# Nanobody edits against a Pseudomonas response regulator

The target is a DNA-binding transcriptional response regulator from Pseudomonas, and the sequence used here may cover just one of its domains. The site lies toward the C-terminal end, where two helical stretches are joined by a short loop. The binder is a 121-residue nanobody (VHH).

Target sequence: MRELANAAERQTLGLEMTPPQADTQLPGHSLAARQEAFEAQCLRASLTRHKGDIKAVLNELQLPRRTLNEKMQRHALVREMFLG

Starting nanobody: QVQLVESGGGLVQAGGSLRLSCAASGFTSSNYSHHWYRQAPGKEREWVAAINWKGGPIHYADSVKGRFTISRDNAKNTVYLQMNSLKPEDTAVYYCNVYRALDDGYGAHYWGQGTQVTVSA

The two are predicted to dock like this:
């Protein structure tokens, strides 16, 4: 609730920021949650760019294969999501 | 020994609903992601939905967004696919799949035997 009030206050002051919608399903804003979200974004972007080519993703992100596999498992990503 | 057993398939009229279940056993840890795939006659197998062991993140193929819901019950080590507003093009064998990163640096997919879903016009 505090975050919604802060966003509404910024909007009232004429700032161009759009307040985030409060949602009980949204992840928290902790540093760890933000890091996980950013990591997932980077993985999806690389997988999309390379159409699921794992070797290309490893090279772009400079990750060991084991590390990429663990991150994909954690974020529920499989190469078949990106083949097309 | 890892086993994935699907159930809940059947014949349903267009517009109807079905709930698929995938019971997983033989895993030594719960750190894995669950997926549903499907394969229609004469077509390649396609990915449908994903969920990790924490109950999120959740992903859906564009063709099923808004109609299908994946969920899990960790106490039963079971993943569900609730399929609503079914269309004839949803007719396929539906496969449960688990993806795990292995200690040897490789990832592995584990597959169930599949359950038939048939949607009549």
């Amino acid at each position: 609730m505090r975050e919604l009030a802060n966003a509404a206050e910024r909007q009232t002051l004429g700032l161009e920021m759009t307040p985030p919608q409060a949602d009980t399903q949204l992840p928290g804003h902790s540093l760890a949650a933000r890091q996980e979200a950013f990591e997932a974004q980077c993985l999806r972007a690389s997988l999309t760019r390379h159409k699921g080519d794992i070797k290309a993703v490893l090279n772009e992100l400079q990750l060991p294969r084991r590390t990429l596999n663990e991150k994909m498992q954690r974020h529920a990503l499989v190469r078949e999501m990106f083949l097309g | 020994q890892v086993q994935l057993v699907e159930s809940g398939g059947g014949l349903v009229q267009a517009g109807g609903s079905l709930r698929l279940s995938c019971a997983a056993s033989g895993f030594t840890s719960s750190n894995y992601s669950h997926h549903w795939y499907r394969q229609a006659p004469g077509k390649e197998r396609e990915w449908v939905a994903a969920i990790n062991w924490k109950g999120g993140p959740i992903h859906y193929a564009d063709s099923v967004k808004g109609r299908f819901t994946i969920s899990r019950d960790n106490a039963k080590n079971t993943v569900y696919l609730q399929m609503n507003s079914l269309k004839p093009e949803d007719t396929a064998v539906y496969y449960c799949n688990v993806y795990r990163a292995l200690d040897d640096g490789y990832g592995a997919h584990y597959w169930g035997q599949g359950t038939q879903v048939t949607v009549s016009a």

All structures are computed, and each outcome comes from comparing predicted interfaces, with nothing measured. Numbering runs sequentially along each chain and follows no antibody scheme.

On the target, the site includes a helix bearing Arg65, Arg66, Asn69, Glu70 and Met72 through His75, then the loop Ala76, Leu77 and Val78, then Glu80 and Met81. In the starting model, the nanobody's CDR3 lies along the helix and CDR2 meets its end. CDR1 reaches the target's Gln73 and the loop, while framework residues Tyr37 and Trp47 cover the Glu80 region.

Each mutant is compared with the parent sequence, meaning the best design at that point.

## CDR1 and CDR3 around the target's helix and loop

N31D, in CDR1, ranks about the same as the starting design and is not kept. The binder's Asn31 makes a backbone hydrogen bond to the target's Gln73, and Asp31 does likewise. A main-chain bond need not depend on the side chain, which may explain why the added negative charge matters so little.

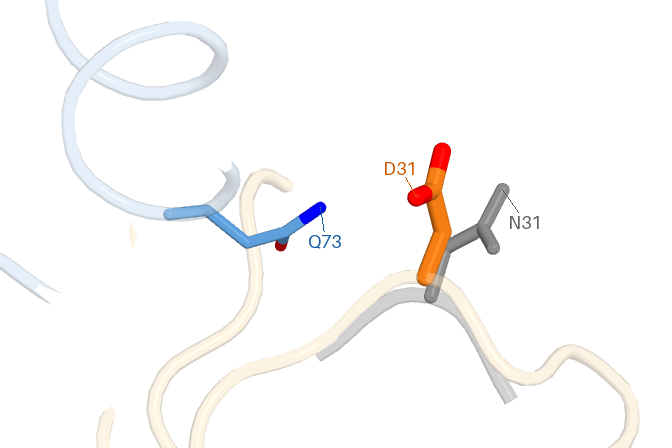
N31D beside the target's Gln73, with the old side chain in gray, the new one in orange and target residues in blue. Each close-up shows one of several predicted models, with close polar atoms joined by dashes; the discussion ignores those that don't recur across predictions.

H109Q, in CDR3, is predicted to impair binding severely. In the parent sequence, His109 rests against Val78 of the target loop, whereas the mutant cannot be placed reliably on the target. Glutamine keeps some of histidine's hydrogen-bonding ability but lacks its flat ring, so the ring may be what suits the valine.

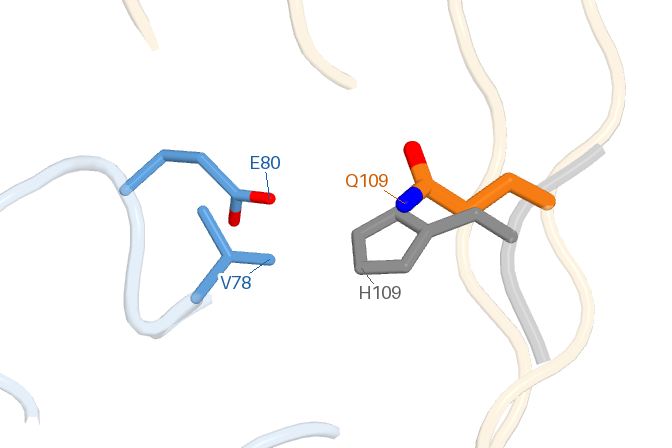
H109Q with the target's Val78 and Glu80.

With D104S, also in CDR3, the prediction hardly moves, and the parent sequence stays. Neither aspartate nor serine holds a consistent contact with the target here, so the acidic group seems to contribute little.

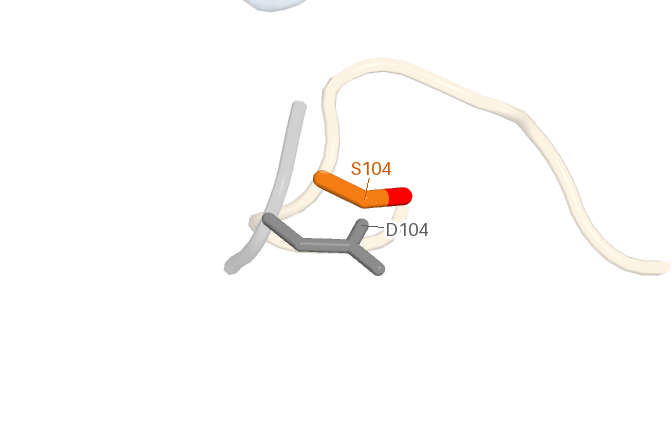
D104S, with no target residue near enough to draw.

H109E comes out far behind in the prediction. Again the histidine that covers the target's Val78 is gone, and no dependable binding mode emerges. A carboxylate is a poor neighbor for valine and could also be repelled by the target's Glu80. Neutral glutamine fares badly too, however, so loss of the ring is the simpler inference.

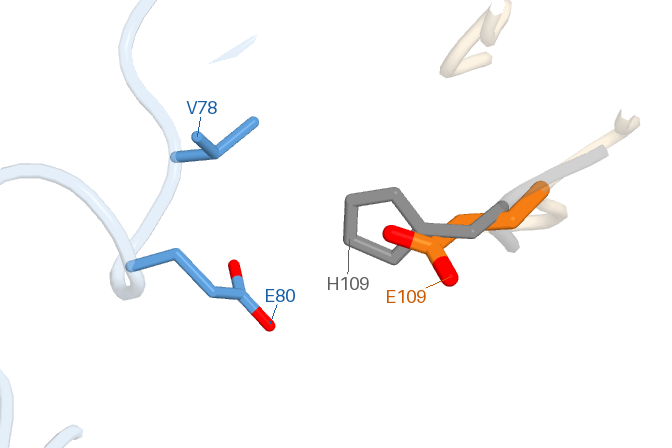
H109E near the target's Val78 and Glu80.

The combination H35L/R100H/Y106Q/G107K ranks worse and is dropped. In the parent sequence, His35 of CDR1 lies against the target's Val78. In CDR3, Tyr106 leans on the target's Arg65, while Arg100 and Gly107 only graze Gln73 and Asn69, respectively. The mutant's placement is too uncertain to read new contacts from, and with two rings removed and the charges rearranged, no single edit can be blamed.

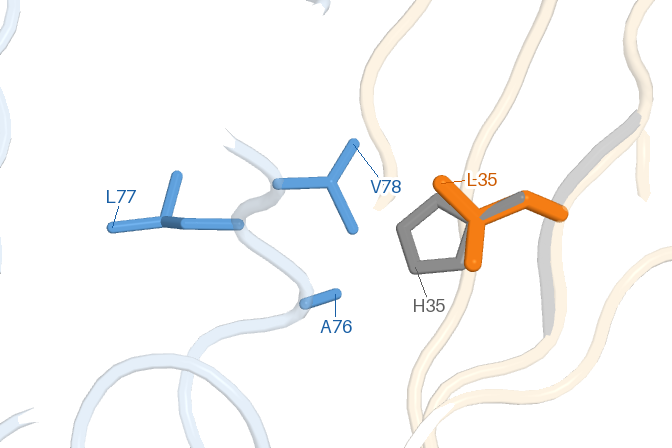
H35L with the target's Ala76, Leu77 and Val78, the mutant overlaid on the parent's pose.

Under H35R alone, the modelled interface deteriorates sharply. The compact ring next to the target's Val78 becomes a long, positively charged side chain, and the model finds no convincing arrangement for the complex. Although the target's acidic Glu80 is nearby, the loop itself has nonpolar side chains, and arginine probably cannot reproduce histidine's fit against it.

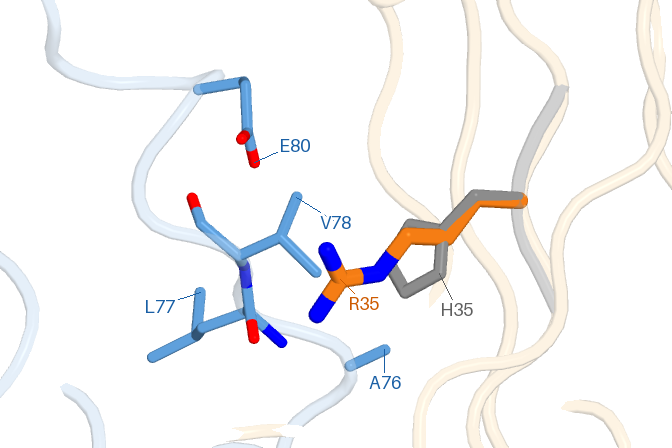
H35R overlaid on the parent's pose, with the target's Ala76, Leu77, Val78 and Glu80.

N31D/I58T/R100K/G107A comes out ahead and becomes the parent sequence. Asp31 retains the backbone bond to the target's Gln73, and Lys100 skims that residue as arginine did. Position 58 in CDR2 has no lasting target contact as either isoleucine or threonine. The clearest local change is at 107, where alanine's methyl group settles against the target's Asn69, which glycine only brushed.

Elsewhere, the binder's His59 gains a hydrogen bond to the target's Arg44, and its Pro57 loosens from the target's His75. The extra packing at 107 is a plausible contributor, but the gain belongs to the set. Only N31D has been tested separately, with no clear effect.

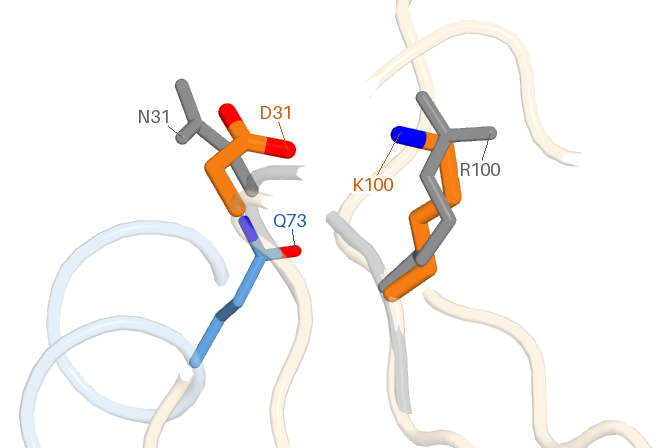
N31D and R100K with the target's Gln73.

Y32N/H35V/A50I/D104W makes the modelled interaction much weaker and is discarded. In the parent sequence, His35 now contacts both Ala76 and Val78 of the target. The binder's Tyr32, Ala50 and Asp104 have only glancing contacts with the target's Gln73, Ala76 and Arg66, respectively. No trustworthy complex is predicted for the mutant. Losing His35 fits the earlier results, but added bulk at 50 or 104, or the missing ring at 32, could also matter.

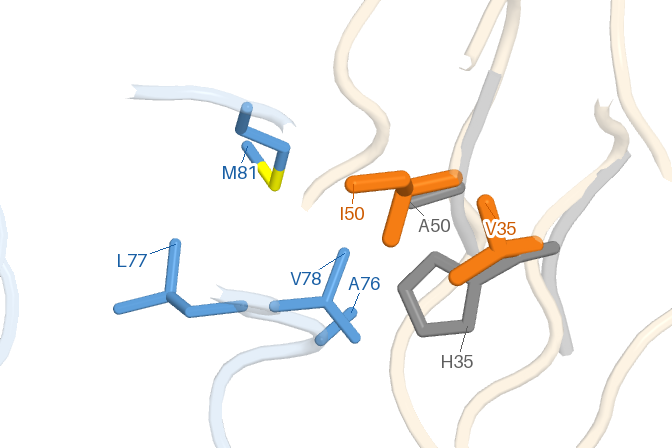
A50I and H35V overlaid on the parent's pose, with the target's Ala76, Leu77, Val78 and Met81.

## CDR2 and the residues facing the end of the helix

N52D, in CDR2, ranks far worse. The binder's Asn52 hydrogen bonds to the backbone of the target's Arg74, while Asp52 makes only faint contact with Arg74 and Ala76. The nanobody shifts, and its His59 loses both the bond to the target's His75 backbone and its contact with Ala76.

The end of a helix typically exposes backbone carbonyls, which need hydrogen-bond donors. Asparagine's amide can donate and a charged aspartate cannot, which probably explains why such a small substitution costs so much.

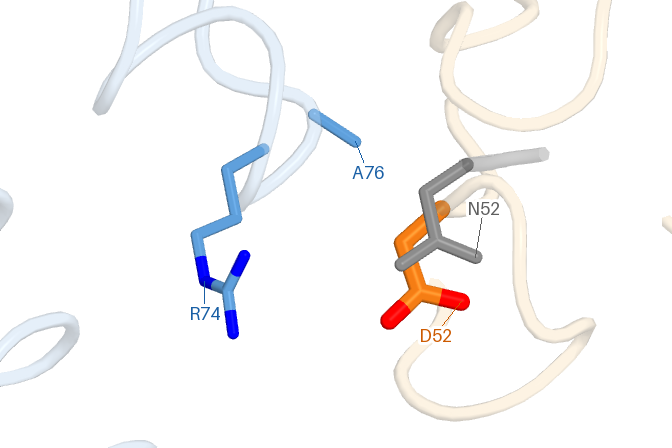
N52D with the target's Arg74 and Ala76.

P57I, also in CDR2, is predicted to improve binding and is carried forward. Pro57 sits at the margin of the target's His75 and Ala76, whereas Ile57 makes a proper packing contact with His75. The branched hydrocarbon side chain probably reaches surface that proline's tight ring cannot. The binder's Asp31 also picks up an additional hydrogen bond to the target's Gln73 in this model.

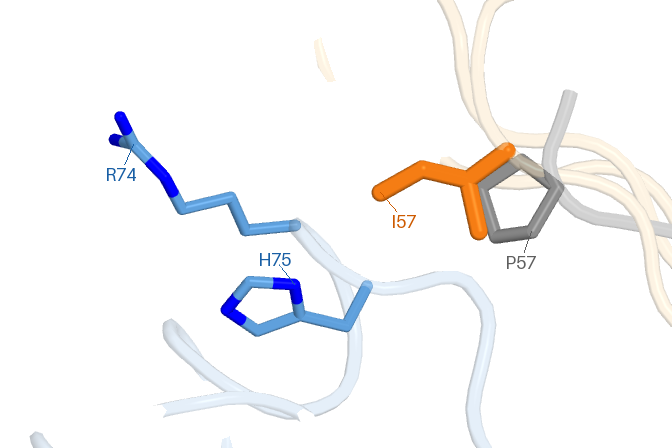
P57I beside the target's Arg74 and His75.

The modelled interaction gets far weaker with Y99S in CDR3. Tyr99 hydrogen bonds to the target's Asn69 and lies across Met72, Gln73 and Val78, bridging the helix and the loop. Ser99 retains only a slight touch on Val78, and the nanobody adopts a different pose. Serine still has a hydroxyl, but it apparently lacks both the reach to deliver it and the ring surface to fill this space.

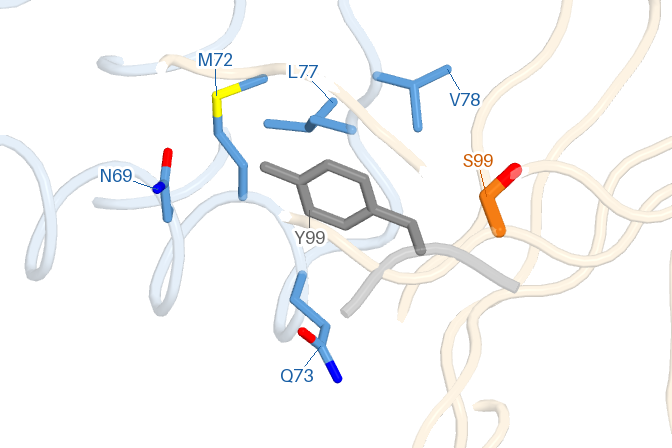
Y99S with the target's Asn69, Met72, Gln73, Leu77 and Val78.

H35L, this time by itself, falls well behind in the prediction. Leucine keeps the contact with the target's Val78 but gives up the one with Ala76, and the binder shifts. Its Ser33 gains a hydrogen bond to the target's Gln73 backbone, while Asp31 loses its newly added bond to Gln73 and Tyr99 loses its bond to Asn69.

A nonpolar target loop therefore does not guarantee that a greasier side chain helps. Taken with the arginine mutant and the valine-containing combination, this suggests that histidine's particular shape helps seat the nanobody.

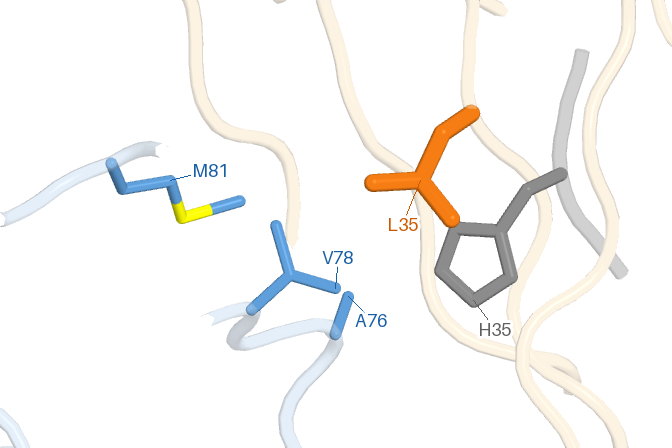
H35L with the target's Ala76, Val78 and Met81.

With K54G, in CDR2, the modelled interface improves, and this mutant takes over as the parent sequence. Neither lysine nor glycine has a persistent target contact. The pose does shift, bringing the binder's Ala101 against the target's Gln73 and giving Gly105 a backbone hydrogen bond to Arg65.

The effect looks indirect. Glycine may ease the CDR2 turn, or removing a positive charge may help near an arginine-rich site, but the contacts do not distinguish these explanations.

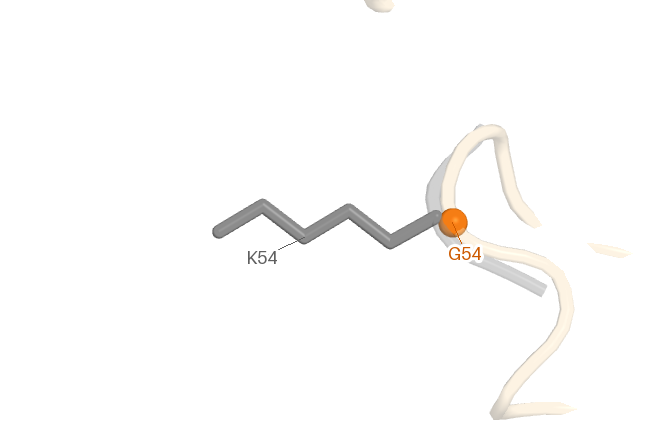
K54G, with no target residue within drawing range.

## The CDR3 tip and the edges of the CDR1 and CDR2 loops

Y106D, in CDR3, leaves predicted binding essentially unchanged and is not adopted. Tyr106 lies against the target's Arg65, while Asp106 only brushes Arg65 and Asn69. A favorable charge near arginine might offset the lost ring, or this contact may simply count for little. No salt bridge appears in the model.

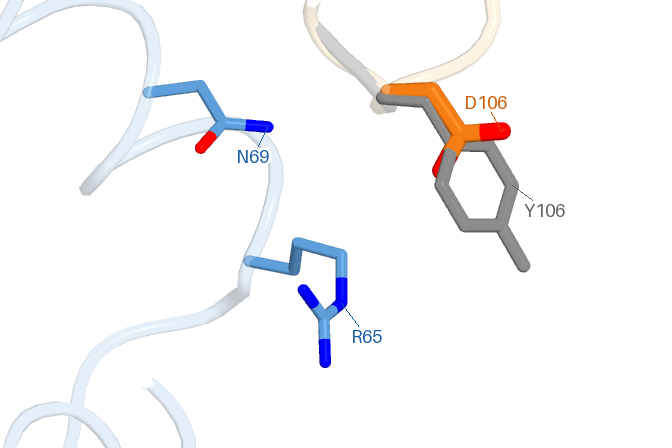
Y106D with the target's Arg65 and Asn69, the parent binder overlaid on the mutant's pose.

D31N/N52D/K100R/A107G ranks much worse than the parent sequence. Three of these edits restore starting residues. Asn31 keeps the backbone bond to the target's Gln73 and adds another hydrogen bond to it, Arg100 remains marginal near Gln73, and Gly107 gives up close packing with Asn69. Asp52 again loses the bond to the target's Arg74 backbone.

As the pose shifts, the binder's His35 leaves the target's Ala76, Tyr99 leaves Met72, and Gly105 loses its bond to Arg65. N52D was very damaging alone and could account for much of this, so the mutant says little about the three reversions.

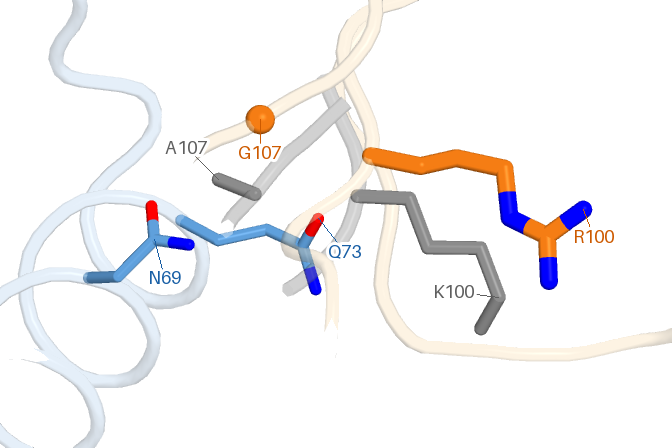
A107G and K100R with the target's Asn69 and Gln73.

S30N, in CDR1, comes out level and is not retained. Neither small polar side chain engages the target consistently, as expected for a position outside the contact surface.

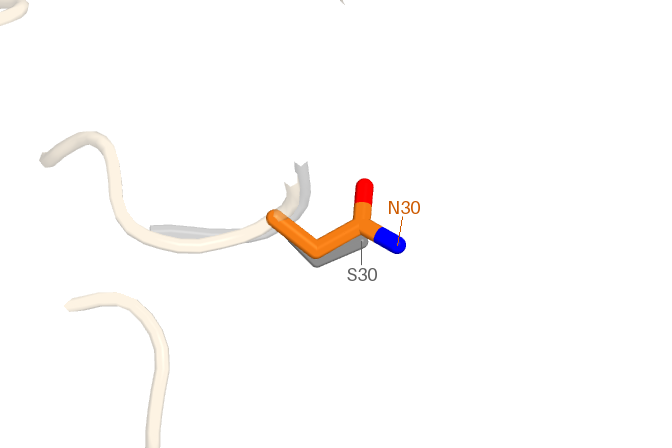
S30N, with no target residue close enough to show.

D104S, retested in the current parent sequence, again makes no real difference to the ranking and is left out. Both aspartate and serine sit at the fringe of the target's Arg66. The nanobody moves and Gly105 loses its backbone bond to the target's Arg65, which suggests that this bond is not decisive by itself.

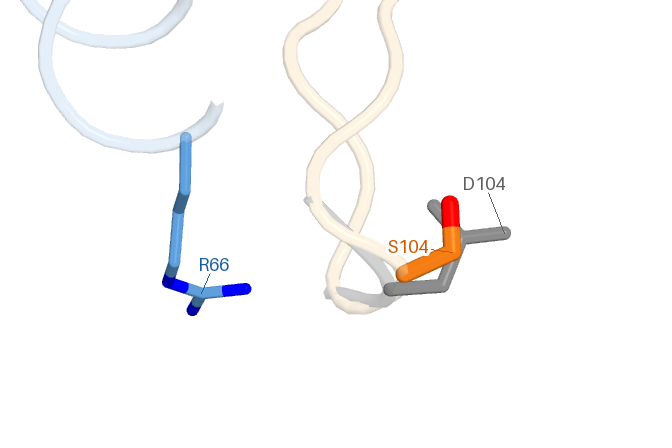
D104S near the target's Arg66.

Y32N/S33H/Y99K/D103R is predicted to impair binding greatly, so the parent sequence stands. Before the edits, the binder's Tyr32 grazes the target's Gln73, Ser33 sits against Ala76, Tyr99 bridges helix and loop, and Asp103 makes a backbone bond to Arg66. Afterward the model cannot settle on a reliable complex.

Losing Tyr99 is a likely cause, given the serine result. Histidine at 33 might also crowd the target loop, and arginine at 103 puts a positive charge near Arg66, but these effects cannot be separated.

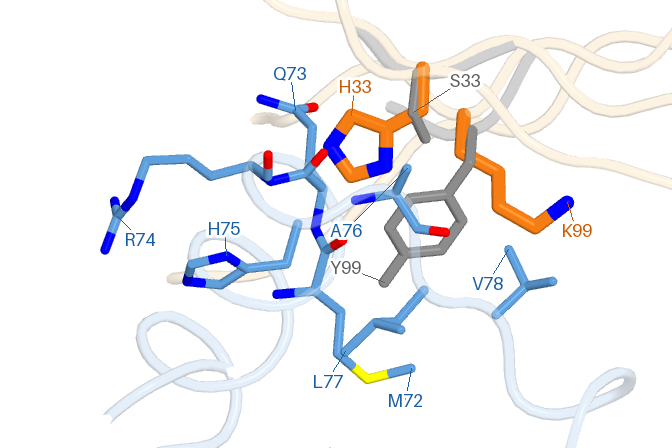
Y99K and S33H overlaid on the parent's pose, with the target's Met72 through Val78.

W53A, in CDR2, comes out far behind and is not kept. Trp53 rested on the target's Arg74 in the starting design, but it has no stable target contact in this parent sequence, and neither does alanine. The only contact lost is the distant bond from the binder's Gly105 to the target's Arg65, which D104S also loses without penalty. The contacts do not explain this result, though tryptophan might support the loop around Asn52.

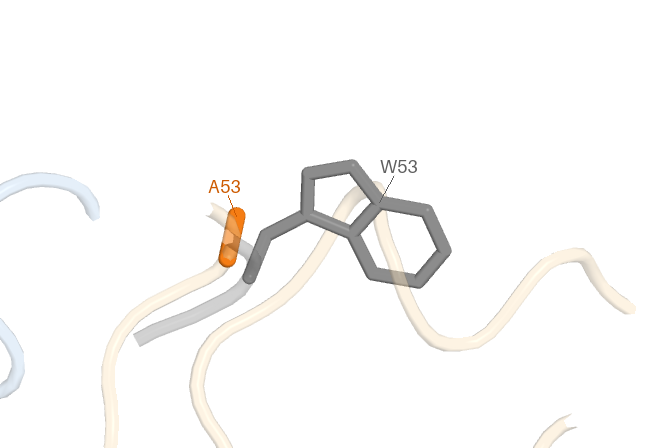
W53A, with no target residue near enough to be drawn.

## The complex and the target's preferences

The best design carries N31D/K54G/P57I/I58T/R100K/G107A. It ranks far better than the starting nanobody, and its interface is predicted with confidence.

Final nanobody: QVQLVESGGGLVQAGGSLRLSCAASGFTSSDYSHHWYRQAPGKEREWVAAINWGGGITHYADSVKGRFTISRDNAKNTVYLQMNSLKPEDTAVYYCNVYKALDDGYAAHYWGQGTQVTVSA

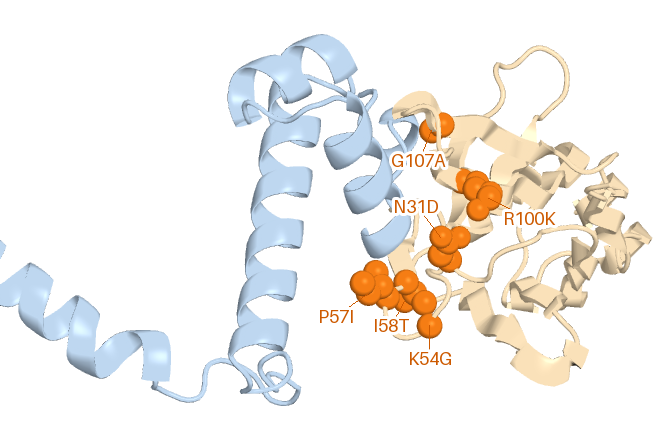
The whole final complex, with the target in pale blue, the binder in pale orange and side chains that differ from the start as orange spheres.

The predictions favor a binder that covers the target's Val78 with rings: histidine at 35 and 109, and tyrosine at 99, whose hydroxyl can also reach Asn69. At the end of the target helix, they favor a hydrogen-bond donor such as Asn52 for the Arg74 backbone and a branched nonpolar side chain such as Ile57 against His75. Within CDR2 they prefer glycine at 54 and tryptophan at 53, although neither contacts the target steadily. Alanine at 107 fits against the target's Asn69, but is supported only as part of a combination.

The binder's Tyr37, Trp47, His59 and Ala101 also carry modelled contacts, to the target's Glu80, Met81, His75 and Gln73 among others, though no mutant tests them. Positions 30, 31, 104 and 106 tolerate the substitutions tried. The predictions argue against replacing the rings at 35, 99 and 109, shrinking Trp53, or putting an acid at 52, where the target appears to present its backbone to the binder despite the nearby arginine side chain.